Designing a nanobody against a Bordetella SnoaL-like protein

A surface crowded with charges poses an awkward problem for a binder. Charged groups are already well served by water, so covering one costs energy unless the binder supplies a partner in the right place. The site considered here, on a SnoaL-like domain-containing protein from Bordetella, mixes acidic and basic side chains with small nonpolar patches, spread over strands and loops. The binder is a nanobody of 116 residues. All structures and binding effects below are computed, and none has been measured.

Target sequence: MQADTITLCTNQWLRMYRCLDMRDYDGLLATLGEEVVWLRQGQRLQGRAAVRQALAQRSPTMRIHHLLTNVMAQDGDDRRCRLAAYMLVVRHEPGRELAGPAPLAGIESVRSTYADFAWQDGQWRIMGLHSDDISFQA

Starting nanobody: EVKLVESGGGLVQPGGSLRLSCAASGSLSDFYLIGWYRQTPGKQRDLVADILLSGIIFYGDSVKGRFTISRDNTKNTVYLQMNSLKPEDTAVYYCYGVSLEDKKYWGQGTQVTVSS

Modelled complex:
Amino acid sequence: MQADTITLCTNQWLRMYRCLDMRDYDGLLATLGEEVVWLRQGQRLQGRAAVRQALAQRSPTMRIHHLLTNVMAQDGDDRRCRLAAYMLVVRHEPGRELAGPAPLAGIESVRSTYADFAWQDGQWRIMGLHSDDISFQA
Amino acid sequence: EVKLVESGGGLVQPGGSLRLSCAASGSLSDFYLIGWYRQTPGKQRDLVADILLSGIIFYGDSVKGRFTISRDNTKNTVYLQMNSLKPEDTAVYYCYGVSLEDKKYWGQGTQVTVSS
Repeated sequence: MQADTITLCTNQWLRMYRCLDMRDYDGLLATLGEEVVWLRQGQRLQGRAAVRQALAQRSPTMRIHHLLTNVMAQDGDDRRCRLAAYMLVVRHEPGRELAGPAPLAGIESVRSTYADFAWQDGQWRIMGLHSDDISFQA
Repeated sequence: EVKLVESGGGLVQPGGSLRLSCAASGSLSDFYLIGWYRQTPGKQRDLVADILLSGIIFYGDSVKGRFTISRDNTKNTVYLQMNSLKPEDTAVYYCYGVSLEDKKYWGQGTQVTVSS
């Protein structure tokens, strides 16, 4: 698997989570294949419509950052790529819009997380997302 | 052209077993996911089980512990072993796949009837 494949897939993965954190769901869906499978919070979300519907339930006032680190390639070829990472979550839910920084109570959780990519129409799109059980929890 | 062809449906008594097969005309490695849906008249198709390219397997709640999905890459075939069958399992079972190119494929369906 070529180094530029890993770089491009990592950037798409980071873009997806930044869109999630910023509640930019149109931007998030653009990183996904049409028939993506996201195993999220004990649910199977299949396809962009299911993802959009699930994300619409997210708090509009939550301040959250998903930090991907220790990204490594696990498997792939010229048509597919699988990456693994640790995902750290920092979260605060004030119930209202904050004018400044949110309080930082530390890292809420750490878990191993995985993304599957496929080469589609000149870009790497996310076809699968899943995580292991939480390894550390505040 | 990619085709998915089901076989193995039929009539079985409650508590019995059946094994469904889904033969792909191409390589199973061209599919990001492949598995089984079922449909009773007047209802939407429900996921029974599938297996992702990563090897992750998913089962619908009503079949967990009774059905087992497996794949044989040398035969380009996916199997659904259905044990402890109930009348509620009566349906048309469809093989379903999504390719790495994000294209959907459906088989023709095979009838499973669980009746005394």

Numbering runs sequentially along each chain and follows no antibody scheme. Substitutions are always in the binder, and each mutant is built on and compared with the template, the best design so far.

At the start, the binder's CDR1 pairs D30 with target R79 and lays Y32 over the target's strands. CDR2 pairs D50 with target R44 and adds several nonpolar contacts. CDR3 meets the target's G33 to E35 loop and the region around Q120.

We begin with D to T at position 30 in CDR1 and V to N at position 98 in CDR3. Computed binding goes down sharply. Neutral T30 loses the salt bridge to target R79 and finds no lasting replacement, while N98 touches target E35 as valine does. Binder Y32 gains a hydrogen bond to target D116, but binder D102 slips off target Q120 and M127. The missing charge pair is a plausible cause, though neither substitution is tested alone.

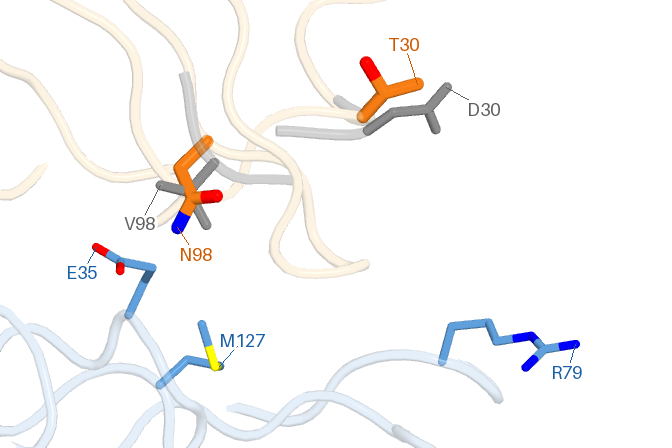
D to T at position 30 and V to N at position 98 near target E35, R79 and M127, with old side chains gray, new ones orange and target residues blue. Here and below, any dashes link polar atoms that lie close in one sampled model; the text counts only contacts that most of the models share.

L to Q at position 100, in CDR3, is predicted to weaken binding greatly. The leucine rests against target A118, and its backbone hydrogen-bonds to target Q120. With glutamine, the binder cannot be placed reliably. A polar amide may be a poor partner for the methyl group of alanine, but there are no dependable new contacts to check this against.

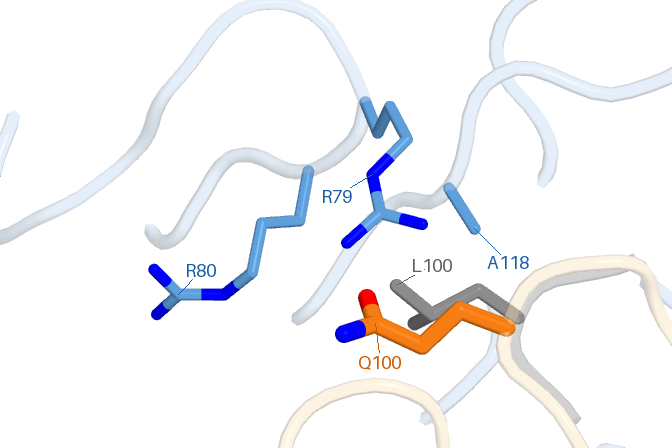
L to Q at position 100, overlaid on the template's pose, with target R79, R80 and A118.

Combining V to G at position 98 with L to V at position 100 gives a mutant that ranks far worse. Again no trustworthy pose emerges. Both substitutions remove carbon from side chains that touch the target, at E35 and A118 respectively, and glycine may also loosen CDR3.

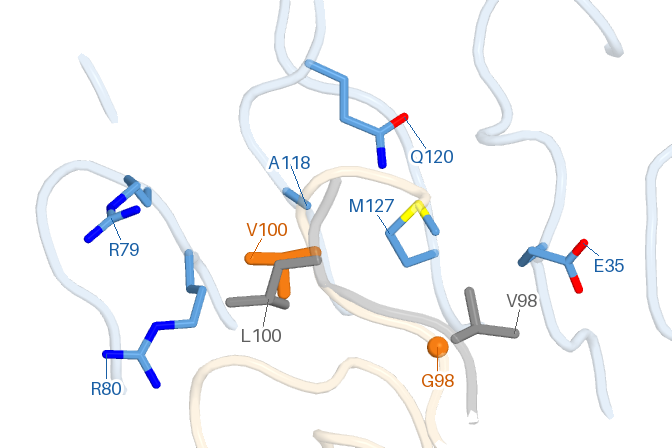
V to G at position 98 and L to V at position 100, with target E35, A118 and Q120.

With K to A at position 104, also in CDR3, computed binding goes down. Lysine lies along target E35 and forms a salt bridge with it, whereas short, uncharged alanine only grazes it. This lone substitution suggests that reaching that carboxylate is worth something.

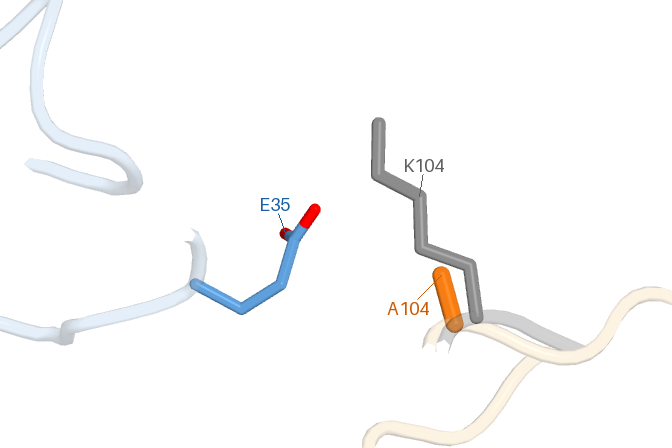
K to A at position 104, beside target E35.

D to S at position 102 in CDR3 is predicted to strengthen binding. Aspartate hydrogen-bonds to the backbone of target E34 and E35, which puts its negative charge beside acidic residues. Serine keeps those backbone bonds and adds one to target Q120, although it covers less surface. Binder Y32 also gains a hydrogen bond to target D116. A small neutral hydroxyl probably serves this loop without the repulsion. The mutant becomes the template.

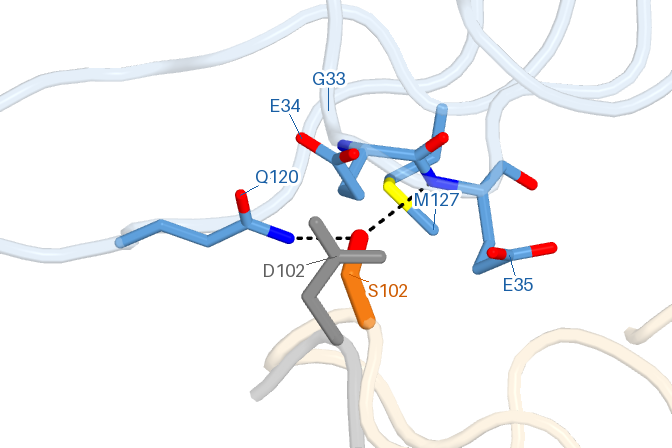
D to S at position 102, with target G33, E34, E35, Q120 and M127.

A mutant with D to E at position 50 in CDR2 and K to R at position 104 is expected to be a weaker binder. Both charges are conserved. E50 keeps the salt bridge to target R44 and adds side-chain contact, and R104 pairs with target E35 as lysine does. The contacts do not explain the decline, and the template stays.

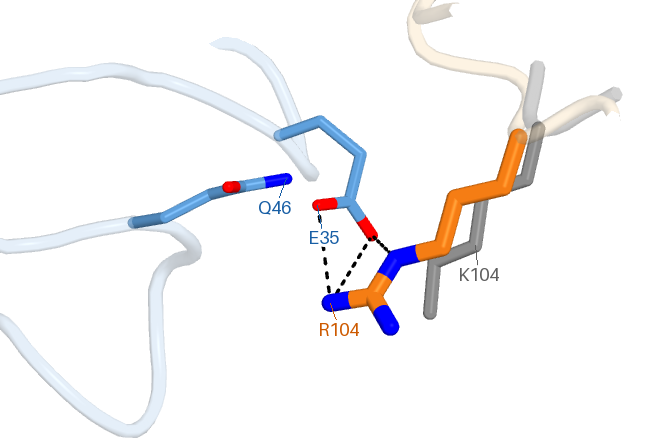
K to R at position 104, with target E35 and Q46.

S to D at position 29 in CDR1, together with S to K at position 102, ranks worse. The binder adopts a different pose. Position 29 trades a faint contact with target R79 for one with R44. K102 leaves the acidic loop and forms a salt bridge with target D133, close to the like charge of target R111. A positive side chain placed near glutamates does not necessarily pair with them.

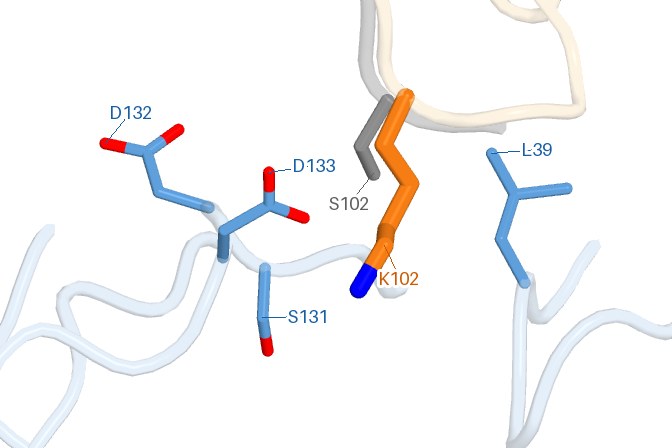
S to K at position 102, with the old binder overlaid on the new pose, near target L39, S131, D132 and D133.

For S to Y at position 54, in CDR2, computed binding goes up. Serine scarcely reaches target R82 and D116. Tyrosine lies against both, and also against target D75, to which it hydrogen-bonds. Its ring can cover the flanks of charged side chains while its hydroxyl satisfies a carboxylate, which probably explains the gain. Y54 joins S102 in the template.

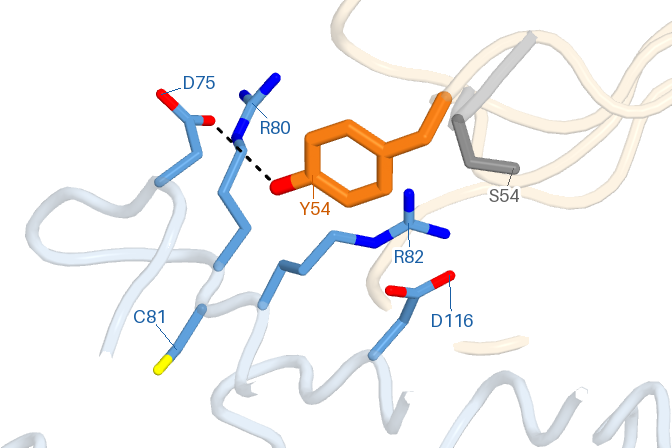
S to Y at position 54, with target D75, R82 and D116.

Y to F at position 32 in CDR1, paired with Y to S at position 54, is predicted to be harmful. F32 still covers target D116, M127 and G128 and also touches V37, but it has no hydroxyl to bond with D116. S54 gives up the contacts just gained. That reversal could account for the result, so the value of the hydroxyl at position 32 remains open.

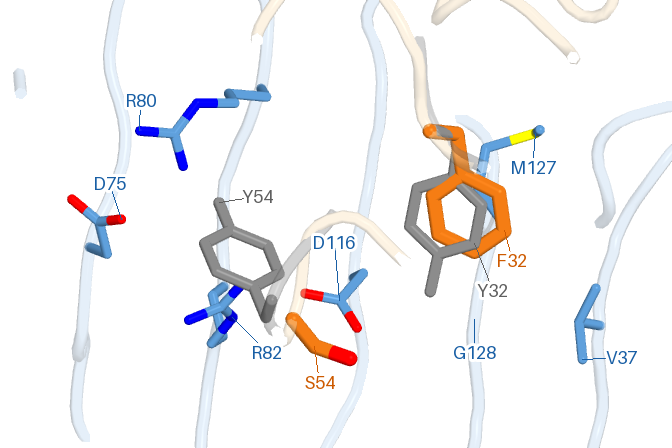
Y to F at position 32 and Y to S at position 54, with target D75, R82, D116 and M127.

S to T at position 102 ranks far worse. Threonine adds only a methyl group, yet the hydrogen bonds to target Q120 and the backbone of E34 and E35 all vanish, leaving contact with target M127. The branch probably keeps the hydroxyl from seating against the loop.

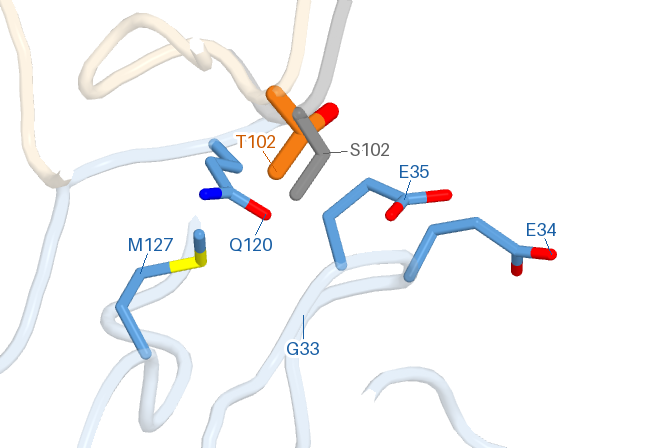
S to T at position 102, with target E34, E35, Q120 and M127.

Computed binding drops steeply with Y to Q at position 32. Glutamine keeps the hydrogen bond to target D116 and still touches M127, but loses the ring's broad contact with D116 and G128. Binder Y54 also loses its bond to target D75. A hydrogen bond alone appears insufficient here, where glycine leaves room for a flat ring to approach the strand.

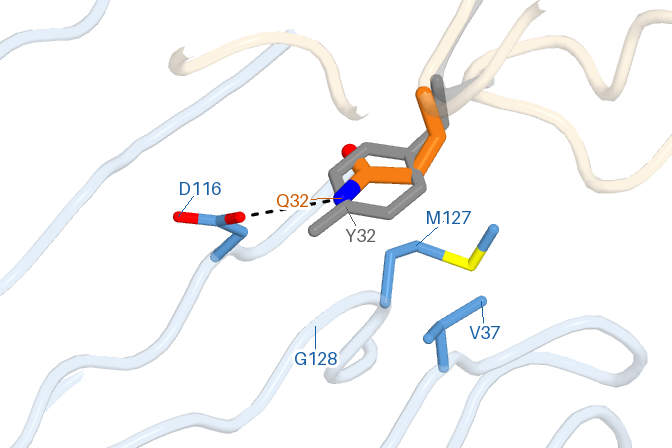
Y to Q at position 32, with target V37, D116, M127 and G128.

S to A at position 29 with V to R at position 98 is expected to give a much weaker binder. In the template, the backbone of S29 hydrogen-bonds to target R80, and V98 sits against target E35. The mutant's placement is too uncertain to read contacts from. Arginine might be too bulky despite its complementary charge, but the alanine could also contribute.

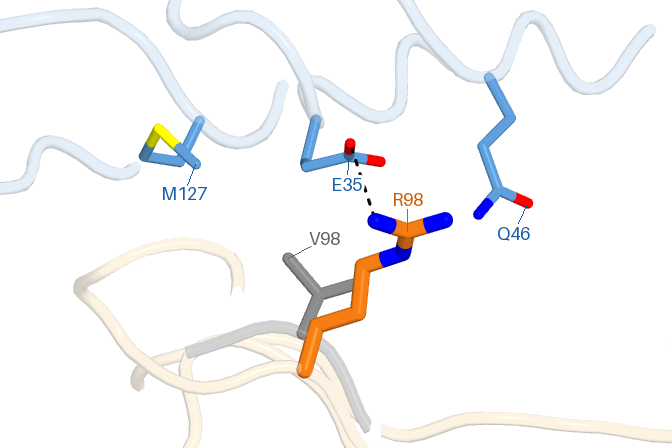
V to R at position 98, with target E35, Q46 and M127.

S to N at position 99, in CDR3, is predicted to be harmless, with no clear gain. Either side chain only brushes target M127, which may explain the tolerance, although binder S102 does lose its bond to the backbone of target E35. The template keeps serine.

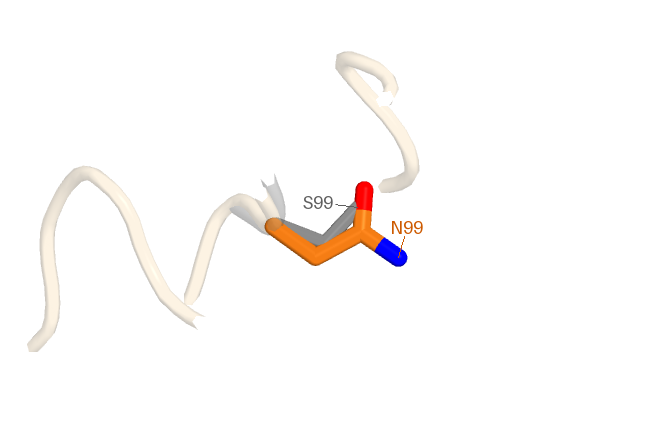
S to N at position 99, with no target residue near enough to be drawn.

The combination of D to S at position 30 and Y to M at position 54 is predicted to weaken binding severely. S30 cannot maintain the pairing with target R79, and binder L100 loses touch with that arginine too. M54 retains contact with target D116 but not D75 or R82. With losses in both places, neither substitution can take sole blame.

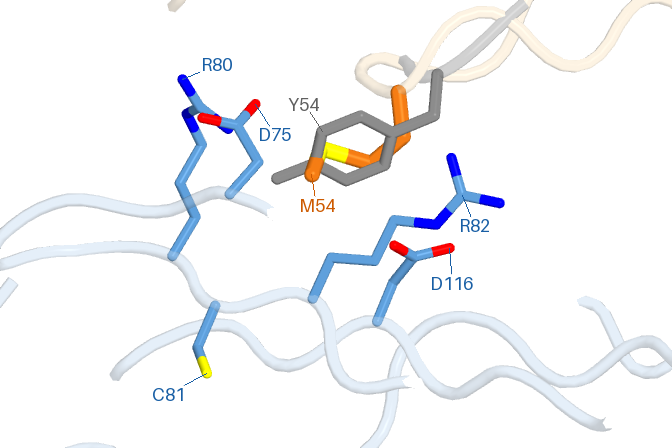
Y to M at position 54, with target D75, R82 and D116.

Y to R at position 54 with L to I at position 100 ranks much worse. R54 makes a salt bridge with target D116 and hydrogen-bonds to Q74 and the backbone of L83 and A115, but it sits near the positive R82. I100 keeps the backbone bond to target Q120 and loses A118. Binder Y32 and S102 lose their bonds to target D116 and E34, respectively. New contacts may not repay repulsion and the disruption of existing ones.

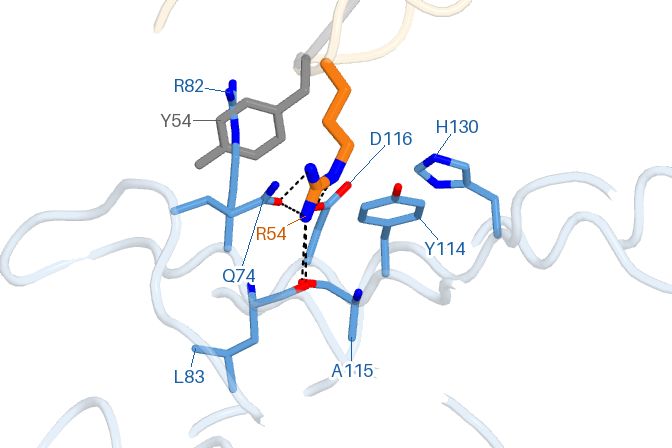
Y to R at position 54, with target Q74, R82, L83, A115 and D116.

E to F at position 101, in CDR3, is predicted to be very harmful. Glutamate forms a salt bridge with target R79, while phenylalanine merely leans on it. Binder L100 loses contact with R79, and binder Y54 its bond to target D75. This arginine appears better served by a charge than by a ring.

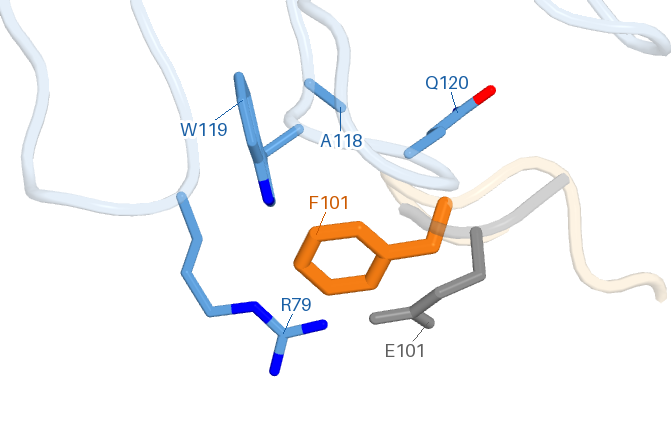
E to F at position 101, with target R79, A118, W119 and Q120.

With D to E at position 50 and I to E at position 56, both in CDR2, computed binding goes up. E50 again keeps the salt bridge to target R44 and lies more closely along it. Isoleucine at 56 touches target L39 and H130. Glutamate gives up L39 but hydrogen-bonds to H130 and forms a salt bridge with target R82, apparently outweighing the nearby negative charge of D116. Since E50 also appears in a mutant that ranks worse, E56 is a tempting explanation, but neither is isolated. Both enter the template.

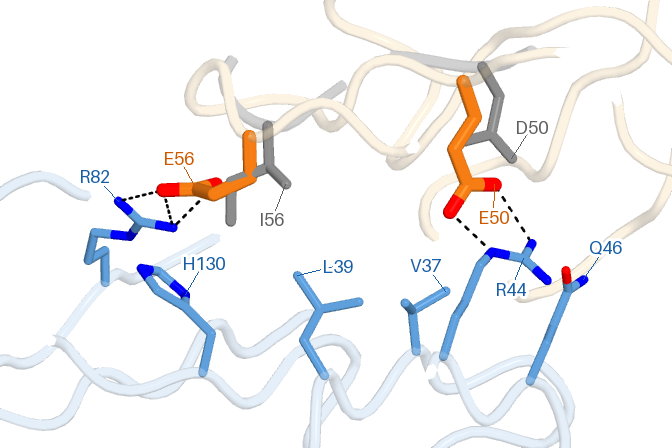
D to E at position 50 and I to E at position 56, with target L39, R44, R82 and H130.

Y to I at position 32 with S to Y at position 102 is expected to make a far weaker binder. No convincing complex is predicted. Isoleucine lacks the ring and hydroxyl that meet target D116, and tyrosine is probably too large for serine's place beside target E34 and E35. Either could be responsible.

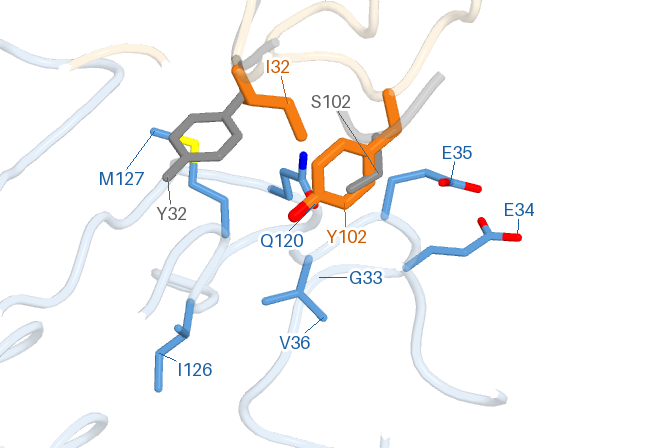
Y to I at position 32 and S to Y at position 102, with target E34, E35, Q120 and M127.

The best design overall therefore carries D to E at position 50, S to Y at position 54, I to E at position 56 and D to S at position 102. It ranks far better than the start, and its interface is predicted with confidence.

Final nanobody: EVKLVESGGGLVQPGGSLRLSCAASGSLSDFYLIGWYRQTPGKQRDLVAEILLYGEIFYGDSVKGRFTISRDNTKNTVYLQMNSLKPEDTAVYYCYGVSLESKKYWGQGTQVTVSS

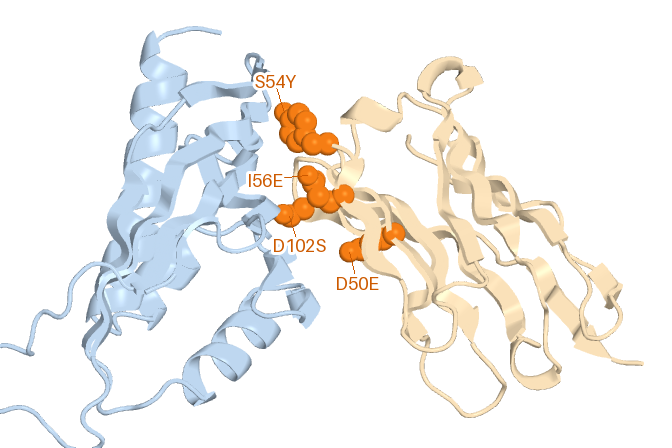
The whole final complex, with the target pale blue, the binder pale orange and side chains that differ from the start as orange spheres.

For this target, the predictions favor tyrosines at binder positions 32 and 54, covering the strands and hydrogen-bonding to target D116 and D75. They favor a small, neutral, unbranched serine at 102, against the backbone of the acidic loop. Nearby, the nonpolar L100 meets target A118 and V98 meets target E35, though position 98 is never varied alone.

Charges are favored where they have a definite partner: K104 for target E35, and acids at 30 and 101 for target R79, although the bridge from 101 is not evident in the final model. Glutamates at 50 and 56, facing target R44 and R82, are supported only as a pair.

The predictions argue against removing the rings, breaking these charge pairs, making position 100 polar, or giving position 102 a charge or extra bulk. At so polar a site, even one added methyl group can displace the hydrogen bonds on which modelled binding seems to depend.